# A nanobody against a Lactobacillus Panacea domain

The target was an antitoxin SocA-like Panacea domain-containing protein from Lactobacillus, and the sequence used may represent one domain of it. The site comprised a pair of strands, the turn between them, the loop leading into them and a small patch of a nearby helix.

Target sequence: MAESLKTQEPIAVANFVINLANENKLSVTNLQLQKILFFLQGYTLDKYQVGIVNGSFSKWQYGPVQRNVYRTFRDNGASPITNEYSDAYFDELGQFKTQTPEMKSIDNNVRDVLKSLVLKLLRIPVWKLVDLTHKDPSWCNYKDEIMEYQASDYRNEEIESCFVNNEAELK

Starting nanobody (VHH) sequence: QLQLVESGGGLVQAGGSLRLSCTASGSTSNSGWFRQGPGKEREFVASIRSDGGKIYYVDSVKGRFTISRDNAKNTLYLQMNSLKSEDTAVYYCAAIRTVLGQPSRHWGKGTRVTVSS

Predicted starting complex, target first:
Amino acid sequence: MAESLKTQEPIAVANFVINLANENKLSVTNLQLQKILFFLQGYTLDKYQVGIVNGSFSKWQYGPVQRNVYRTFRDNGASPITNEYSDAYFDELGQFKTQTPEMKSIDNNVRDVLKSLVLKLLRIPVWKLVDLTHKDPSWCNYKDEIMEYQASDYRNEEIESCFVNNEAELK
Amino acid sequence: QLQLVESGGGLVQAGGSLRLSCTASGSTSNSGWFRQGPGKEREFVASIRSDGGKIYYVDSVKGRFTISRDNAKNTLYLQMNSLKSEDTAVYYCAAIRTVLGQPSRHWGKGTRVTVSS
């Protein structure tokens, strides 16, 4: 019997990775975060038939990118991300409010498996993660289109296959 | 460090109109107008998100005031029509900016609006 997984807001998954890095005294950059989210997506597509990230991944020069997550943390540049993202707004009474996107409705067993995978990915050098994506047909077969800013987003089958093809190096 | 500069205030007769502007030195995610009348606490007037999505107004200005923004110019507007003497106040621009995951609220110095009857 497969445990169910519900798709999550991209920023909620990003915050999960960032918080886990902080709890374990590891760092994560925006570039690294994108690759970790991509391989998490591939893993969850393979294991649960549902991608954990509710959103698509674009094919960029340095590999897969979740555009919303990229833009949210763009101001960090190449520096480690130290804080999770919190949305802030004025409510209908004009009060300053914050809301922190978090993953919801995930079984503890599934969450523990995701934690284990994220911790392993956080310890892989980012240029290795980039290299694994570049060597996969889902990226390298589209290199010309990528360099011309013309490539379509990753299909789910490509994301899953990239994870499966590299599973021995990611675990 | 975000600078907000309001303009467009002045003296106007009841029933008249004014358009306030607020230019920010950088991009913001959520912006609004607040006002402080003589002897009163600062109160909320209107807010708008950077994507033009959710807009809120205090009930006393609904139908008379319109908030808008021009993201290319980093400028927030408040069109005030059918002005009443109770609209007399210093109007403040407010904006939210997030720096390295830490959101904060920033204020302009205000522009005075006086509505004479």

All structures and mutation effects described here came from prediction, and none was measured. Residues are numbered sequentially along each chain, not by an antibody scheme.

In the starting model, binder residues N30, F34, S47, A94, I96 and R105 gathered around target F90. Binder F44 and Y56 covered the target's turn from D91 to G94, while binder L100 and Q102 reached toward target N76 and N83. Each mutant was built on the current lead, the best design up to that point, and compared with it.

## Along the target strands

N30D was predicted to boost binding over the starting design. Like the asparagine, the aspartate lay against target Y89 and F90, but it added a hydrogen bond to the F90 backbone. A carboxylate is a good acceptor for a backbone NH, which may have outweighed the losses elsewhere: binder R49's salt bridge to target D87, binder A94's contact with F90 and binder L100's backbone hydrogen bond to target N83. This mutant became the current lead.

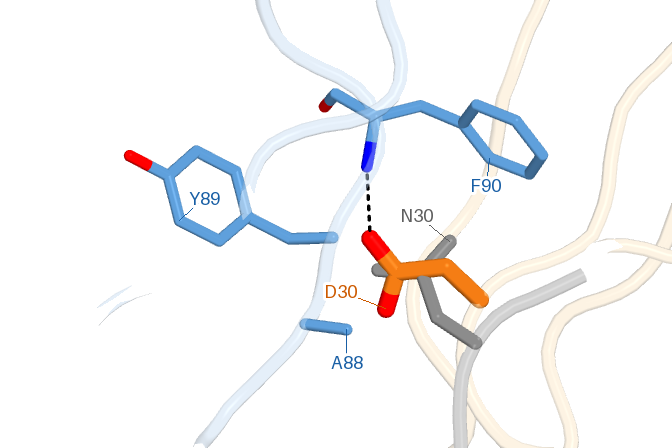
N30D beside target A88, Y89 and F90, with the old side chain in gray, the new one in orange and target residues in blue. The close-ups each come from a single predicted structure, whose polar contacts are dashed; some don't hold up in repeat predictions, and the text doesn't count them.

D30G+R105L came out behind in the prediction. Glycine gave up the backbone hydrogen bond and only grazed target F90, while L105 kept the arginine's contact with F90 but not with target F96. Binder R49 regained its salt bridge, evidently without making up the difference. Either mutation could have been responsible, and the pair was dropped.

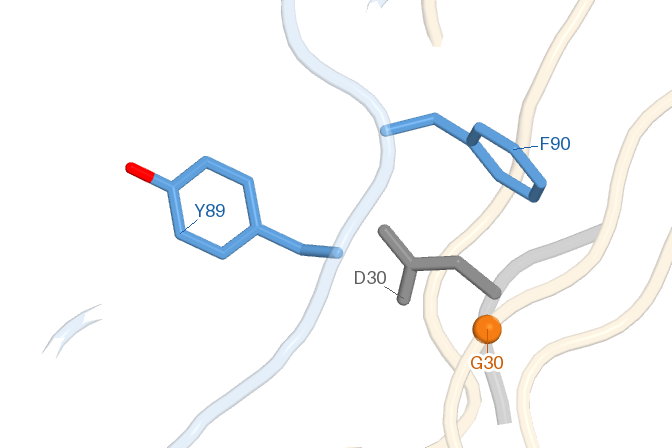
D30G near target Y89 and F90.

S29K+R105L was computed to be favorable. Where serine had only brushed target A88, lysine formed a salt bridge with target D87 and a hydrogen bond to Y85. This time L105 rested against both target F90 and F96, and binder Q102 gained a hydrogen bond to the target E84 backbone. The new charge pair was a plausible source of the gain, though it was not isolated. The result also cast suspicion on D30G in the preceding mutant. Both mutations were carried forward.

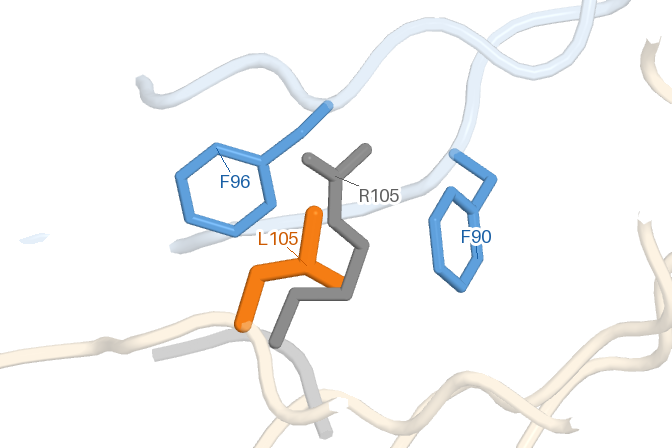
R105L beside target F90 and F96.

K29W+D30M was expected to hurt binding. Neither new side chain held a consistent contact with the target, so the polar links to target Y85, D87 and the F90 backbone disappeared. Other contacts shifted as well, with binder I96 leaving F90 and binder S31 and A94 meeting it. Hydrophobic bulk seemed a poor substitute for matched polar groups here, and the current lead stood.

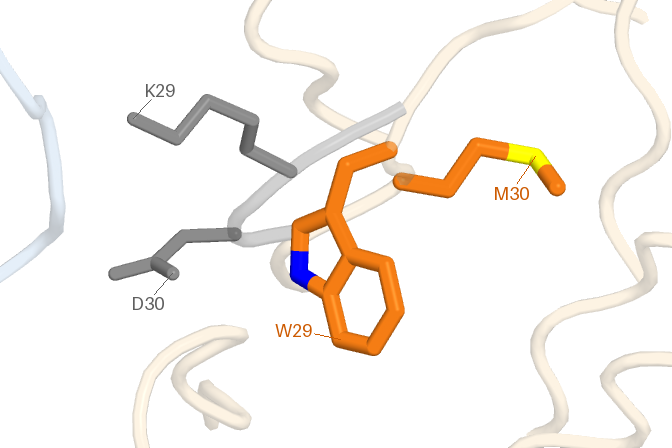
K29W+D30M, with the old binder laid onto the new pose and no target residue close enough to draw.

## The helix patch and the surroundings of target F90

L100Y left predicted binding about the same. Tyrosine lay against target D75 and N76 just as leucine had, and its hydroxyl found no new partner. Leucine was retained.

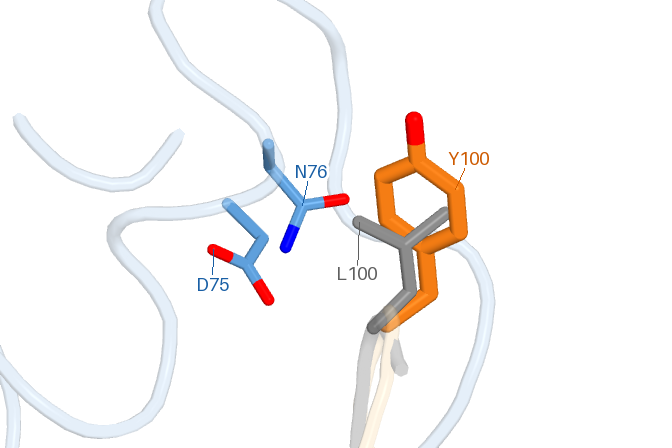
L100Y beside target D75 and N76.

S50A came out level in the prediction. Neither serine nor alanine engaged the target in a sustained way, so removing the hydroxyl probably took nothing from the interface. The mutation was not kept.

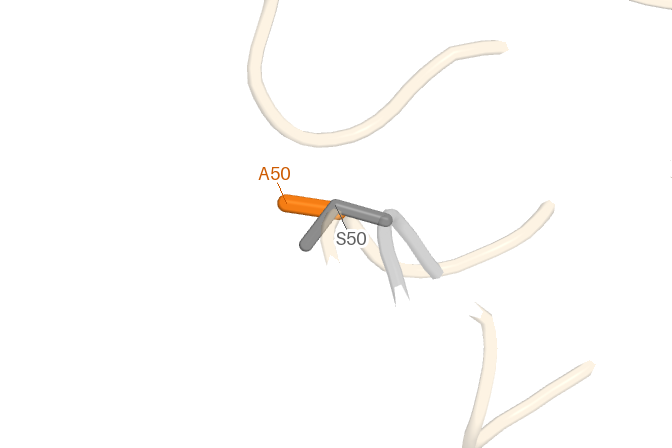
S50A, with no target residue near enough to be shown.

I96F+L100S was predicted to diminish binding sharply. The binder's new phenylalanine touched the same target residues as isoleucine had: A88, Y89, F90 and F96. Serine exchanged leucine's packing against target D75 and N76 for hydrogen bonds to N76 and T82. Meanwhile, binder D30 lost its hold on target F90, hydrogen bond included, although binder R49 recovered its salt bridge. The larger ring may have displaced its neighbors, or serine may have been too small to cover the helix patch. Both mutations were discarded.

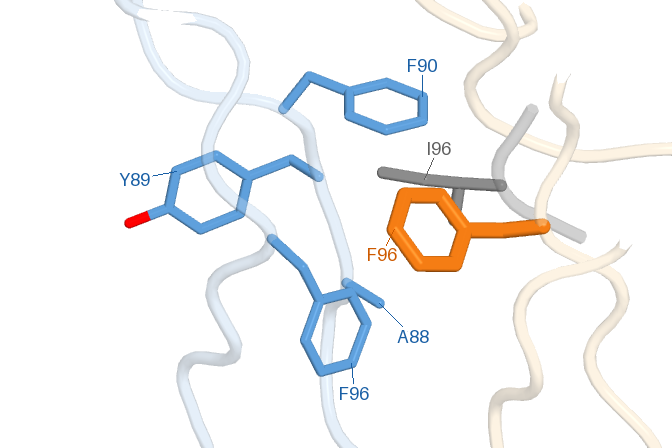
Binder mutation I96F among target A88, Y89, F90 and F96.

D30H+A94L was computed to be unfavorable. Histidine preserved the aspartate's contacts, including the backbone hydrogen bond. Leucine pressed against target F90, which alanine had scarcely reached, but binder F34 lost contact with that residue. Crowding around the ring or loss of the negative charge could have explained the result, and the current lead was unchanged.

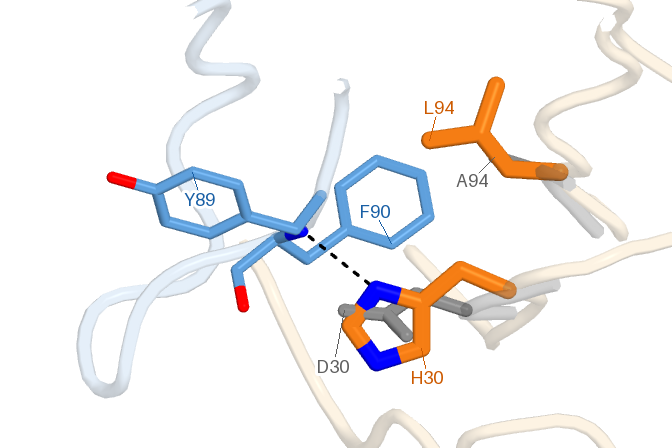
D30H+A94L around target Y89 and F90.

## The binder's CDR3 loop

T98I came out ahead in the prediction. Threonine had made only glancing contact with target Y85, whereas isoleucine settled against both Y85 and D87. It kept threonine's branched shape while offering more nonpolar surface, which probably suited the aromatic ring. Binder Q102 lost its hydrogen bond to the target E84 backbone, but T98I still joined the current lead.

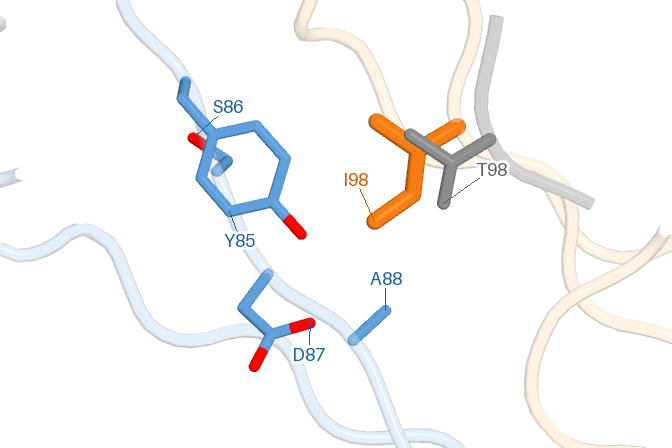
T98I alongside target Y85, S86, D87 and A88.

For V99R+L105I, the computed effect was neutral. Valine had stayed clear of the target, while arginine formed a salt bridge with target D75. Isoleucine matched leucine's contacts with target F90 and F96, and the binder L100 backbone regained its hydrogen bond to target N83. The added bonds brought no net gain, perhaps because exposed polar groups are already well satisfied by water. The pair was set aside.

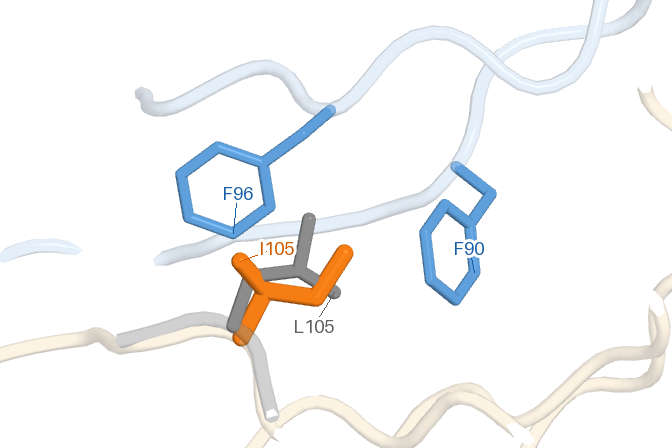
L105I next to target F90 and F96.

V99R+Q102K was expected to help binding. Here R99 only skimmed target D75, and K102 lay against target N83 much as glutamine had. The clearer change was at binder L100, whose backbone gained hydrogen bonds to both D75 and N83. The loop may have seated better, and its added positive charge may have suited an area containing target D75 and E84. Neither mutation was tested alone, and they entered the current lead together.

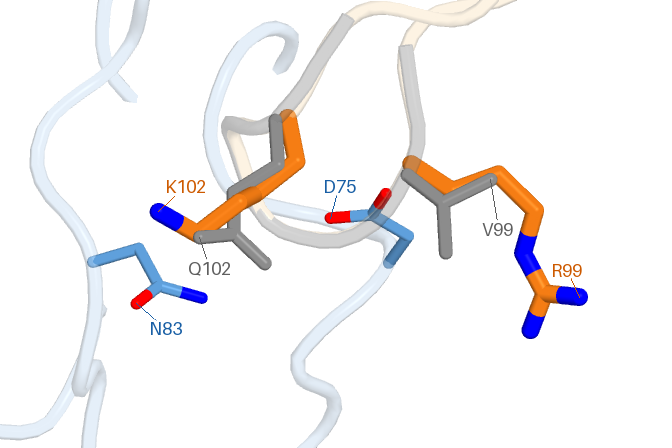
V99R+Q102K near target D75 and N83.

L100H made no appreciable difference to predicted binding. Histidine preserved the backbone hydrogen bonds to target D75 and N83 and stayed against D75, trading contact with N76 for a hydrogen bond to the D75 backbone. Binder K29 also gained a hydrogen bond to the target A88 backbone. As with tyrosine, a sizeable ring seemed an adequate substitute, but leucine stayed.

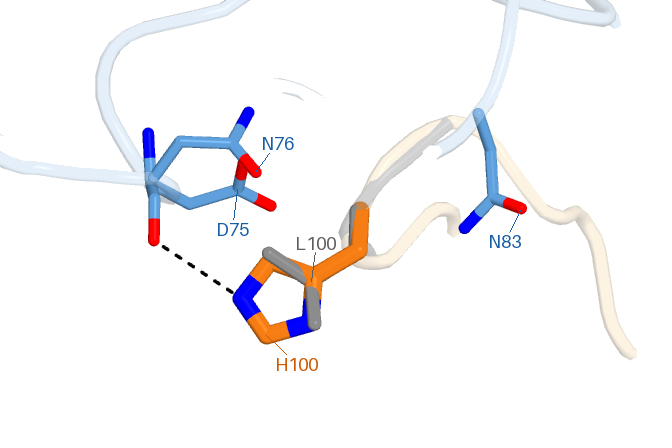
L100H with target D75, N76 and N83.

## The strand contacts and their flanks

With K29S+D30N, which restored the starting residues at both positions, binding was predicted to diminish. Serine lost the salt bridge to target D87. Asparagine remained against target Y89, but it left F90 and hydrogen-bonded to the A88 backbone instead. This agreed with the earlier preference for aspartate, although the share due to each reversal was unresolved. K29 and D30 were retained.

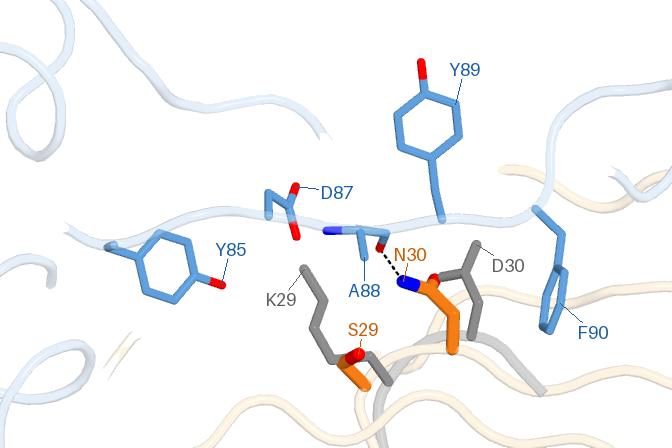
K29S+D30N along target Y85, D87, A88, Y89 and F90.

S31M was computed to be neither favorable nor unfavorable. Despite its length, methionine remained at the fringe of target F90, as serine had. The extra hydrophobic surface apparently went unused, and the mutation was not adopted.

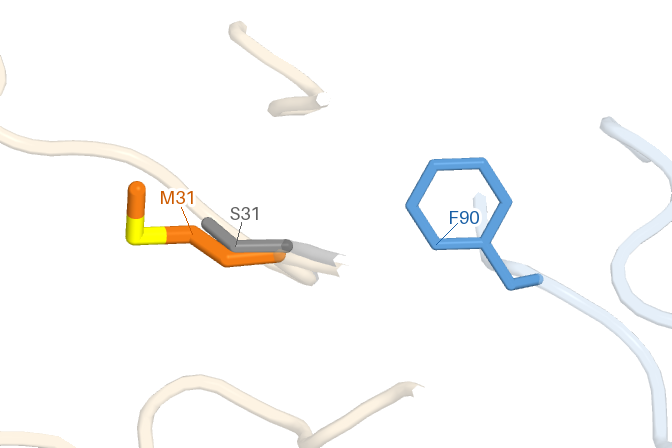
S31M near target F90.

K29R+L105Y fell behind the current lead in the prediction. Arginine maintained the salt bridge to target D87 and added a hydrogen bond to Y85. Tyrosine touched target F96 but no longer F90, and the binder L100 backbone lost its bond to target D75. A rigid ring fitting less well than leucine against the two phenylalanines was a reasonable explanation, though K29R could not be cleared. Neither was kept.

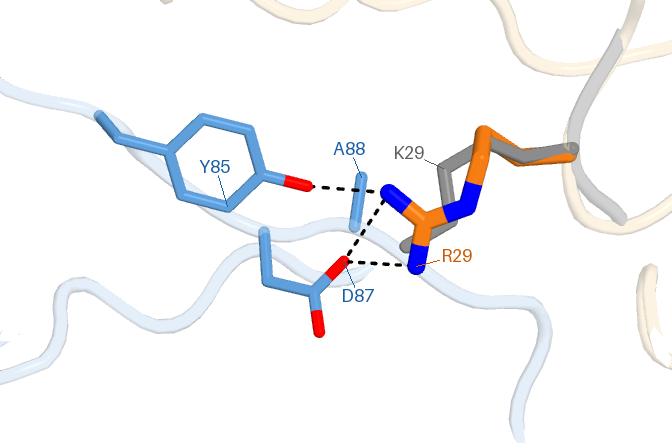
K29R beside target Y85, D87 and A88.

L100G was computed to be strongly unfavorable. Glycine made only faint contact with target N76 and N83, losing both leucine's packing on the helix and the backbone hydrogen bonds to D75 and N83. New links from binder R99 to target D75 and from binder K29 to the target A88 backbone did not compensate. Since tyrosine and histidine had been tolerated, a substantial side chain probably served to cover the patch and steady the loop. The current lead kept L100.

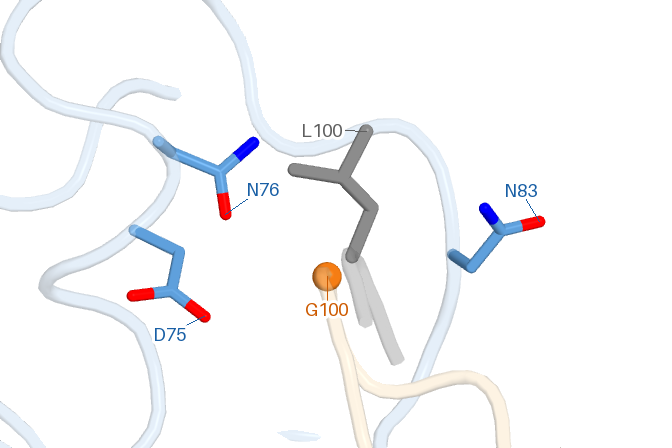
L100G facing target D75, N76 and N83.

Y56F was expected to leave binding essentially unchanged. Phenylalanine lay against target D91 and E92 as tyrosine had, suggesting that the hydroxyl contributed little. Binder K29 again picked up a hydrogen bond to the target A88 backbone without evident benefit. Tyrosine was retained.

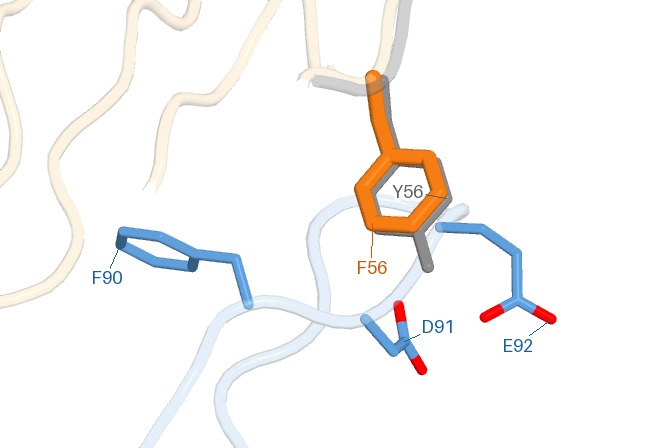
Y56F beside target F90, D91 and E92.

## The whole interface

The best design overall carried S29K+N30D+T98I+V99R+Q102K+R105L. It came out far ahead of the starting nanobody in the prediction, and its interface was modelled with confidence.

Final sequence: QLQLVESGGGLVQAGGSLRLSCTASGSTKDSGWFRQGPGKEREFVASIRSDGGKIYYVDSVKGRFTISRDNAKNTLYLQMNSLKSEDTAVYYCAAIRIRLGKPSLHWGKGTRVTVSS

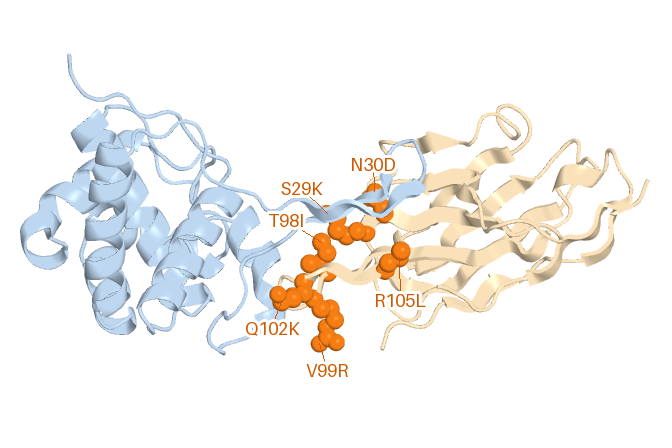
The whole final complex, with the target in pale blue, the binder in pale orange and side chains that differ from the start as orange spheres.

The predictions favored a largely hydrophobic surface around target F90 and F96, supplied by binder F34, I96 and L105, with I98 extending it toward target Y85. Binder F44 and Y56 covered the turn, and phenylalanine served about as well at position 56. Along the strand, the preferred binder residues were charged: aspartate at 30 to accept a hydrogen bond from the target F90 backbone, and lysine at 29 to pair with target D87. Of the retained mutations, only N30D and T98I were shown to be favorable individually.

At the helix patch, the predictions favored a substantial side chain at binder position 100, whether leucine, tyrosine or histidine. R99 and K102 were favored as a pair, in a loop whose backbone hydrogen-bonded to target D75, N83 and S86. The clearest thing to avoid was glycine at position 100. On the less direct evidence of double mutants, the predictions also argued against serine there, against replacing D30, and against bulkier residues at binder positions 94 and 96 or tyrosine at 105, all bordering target F90.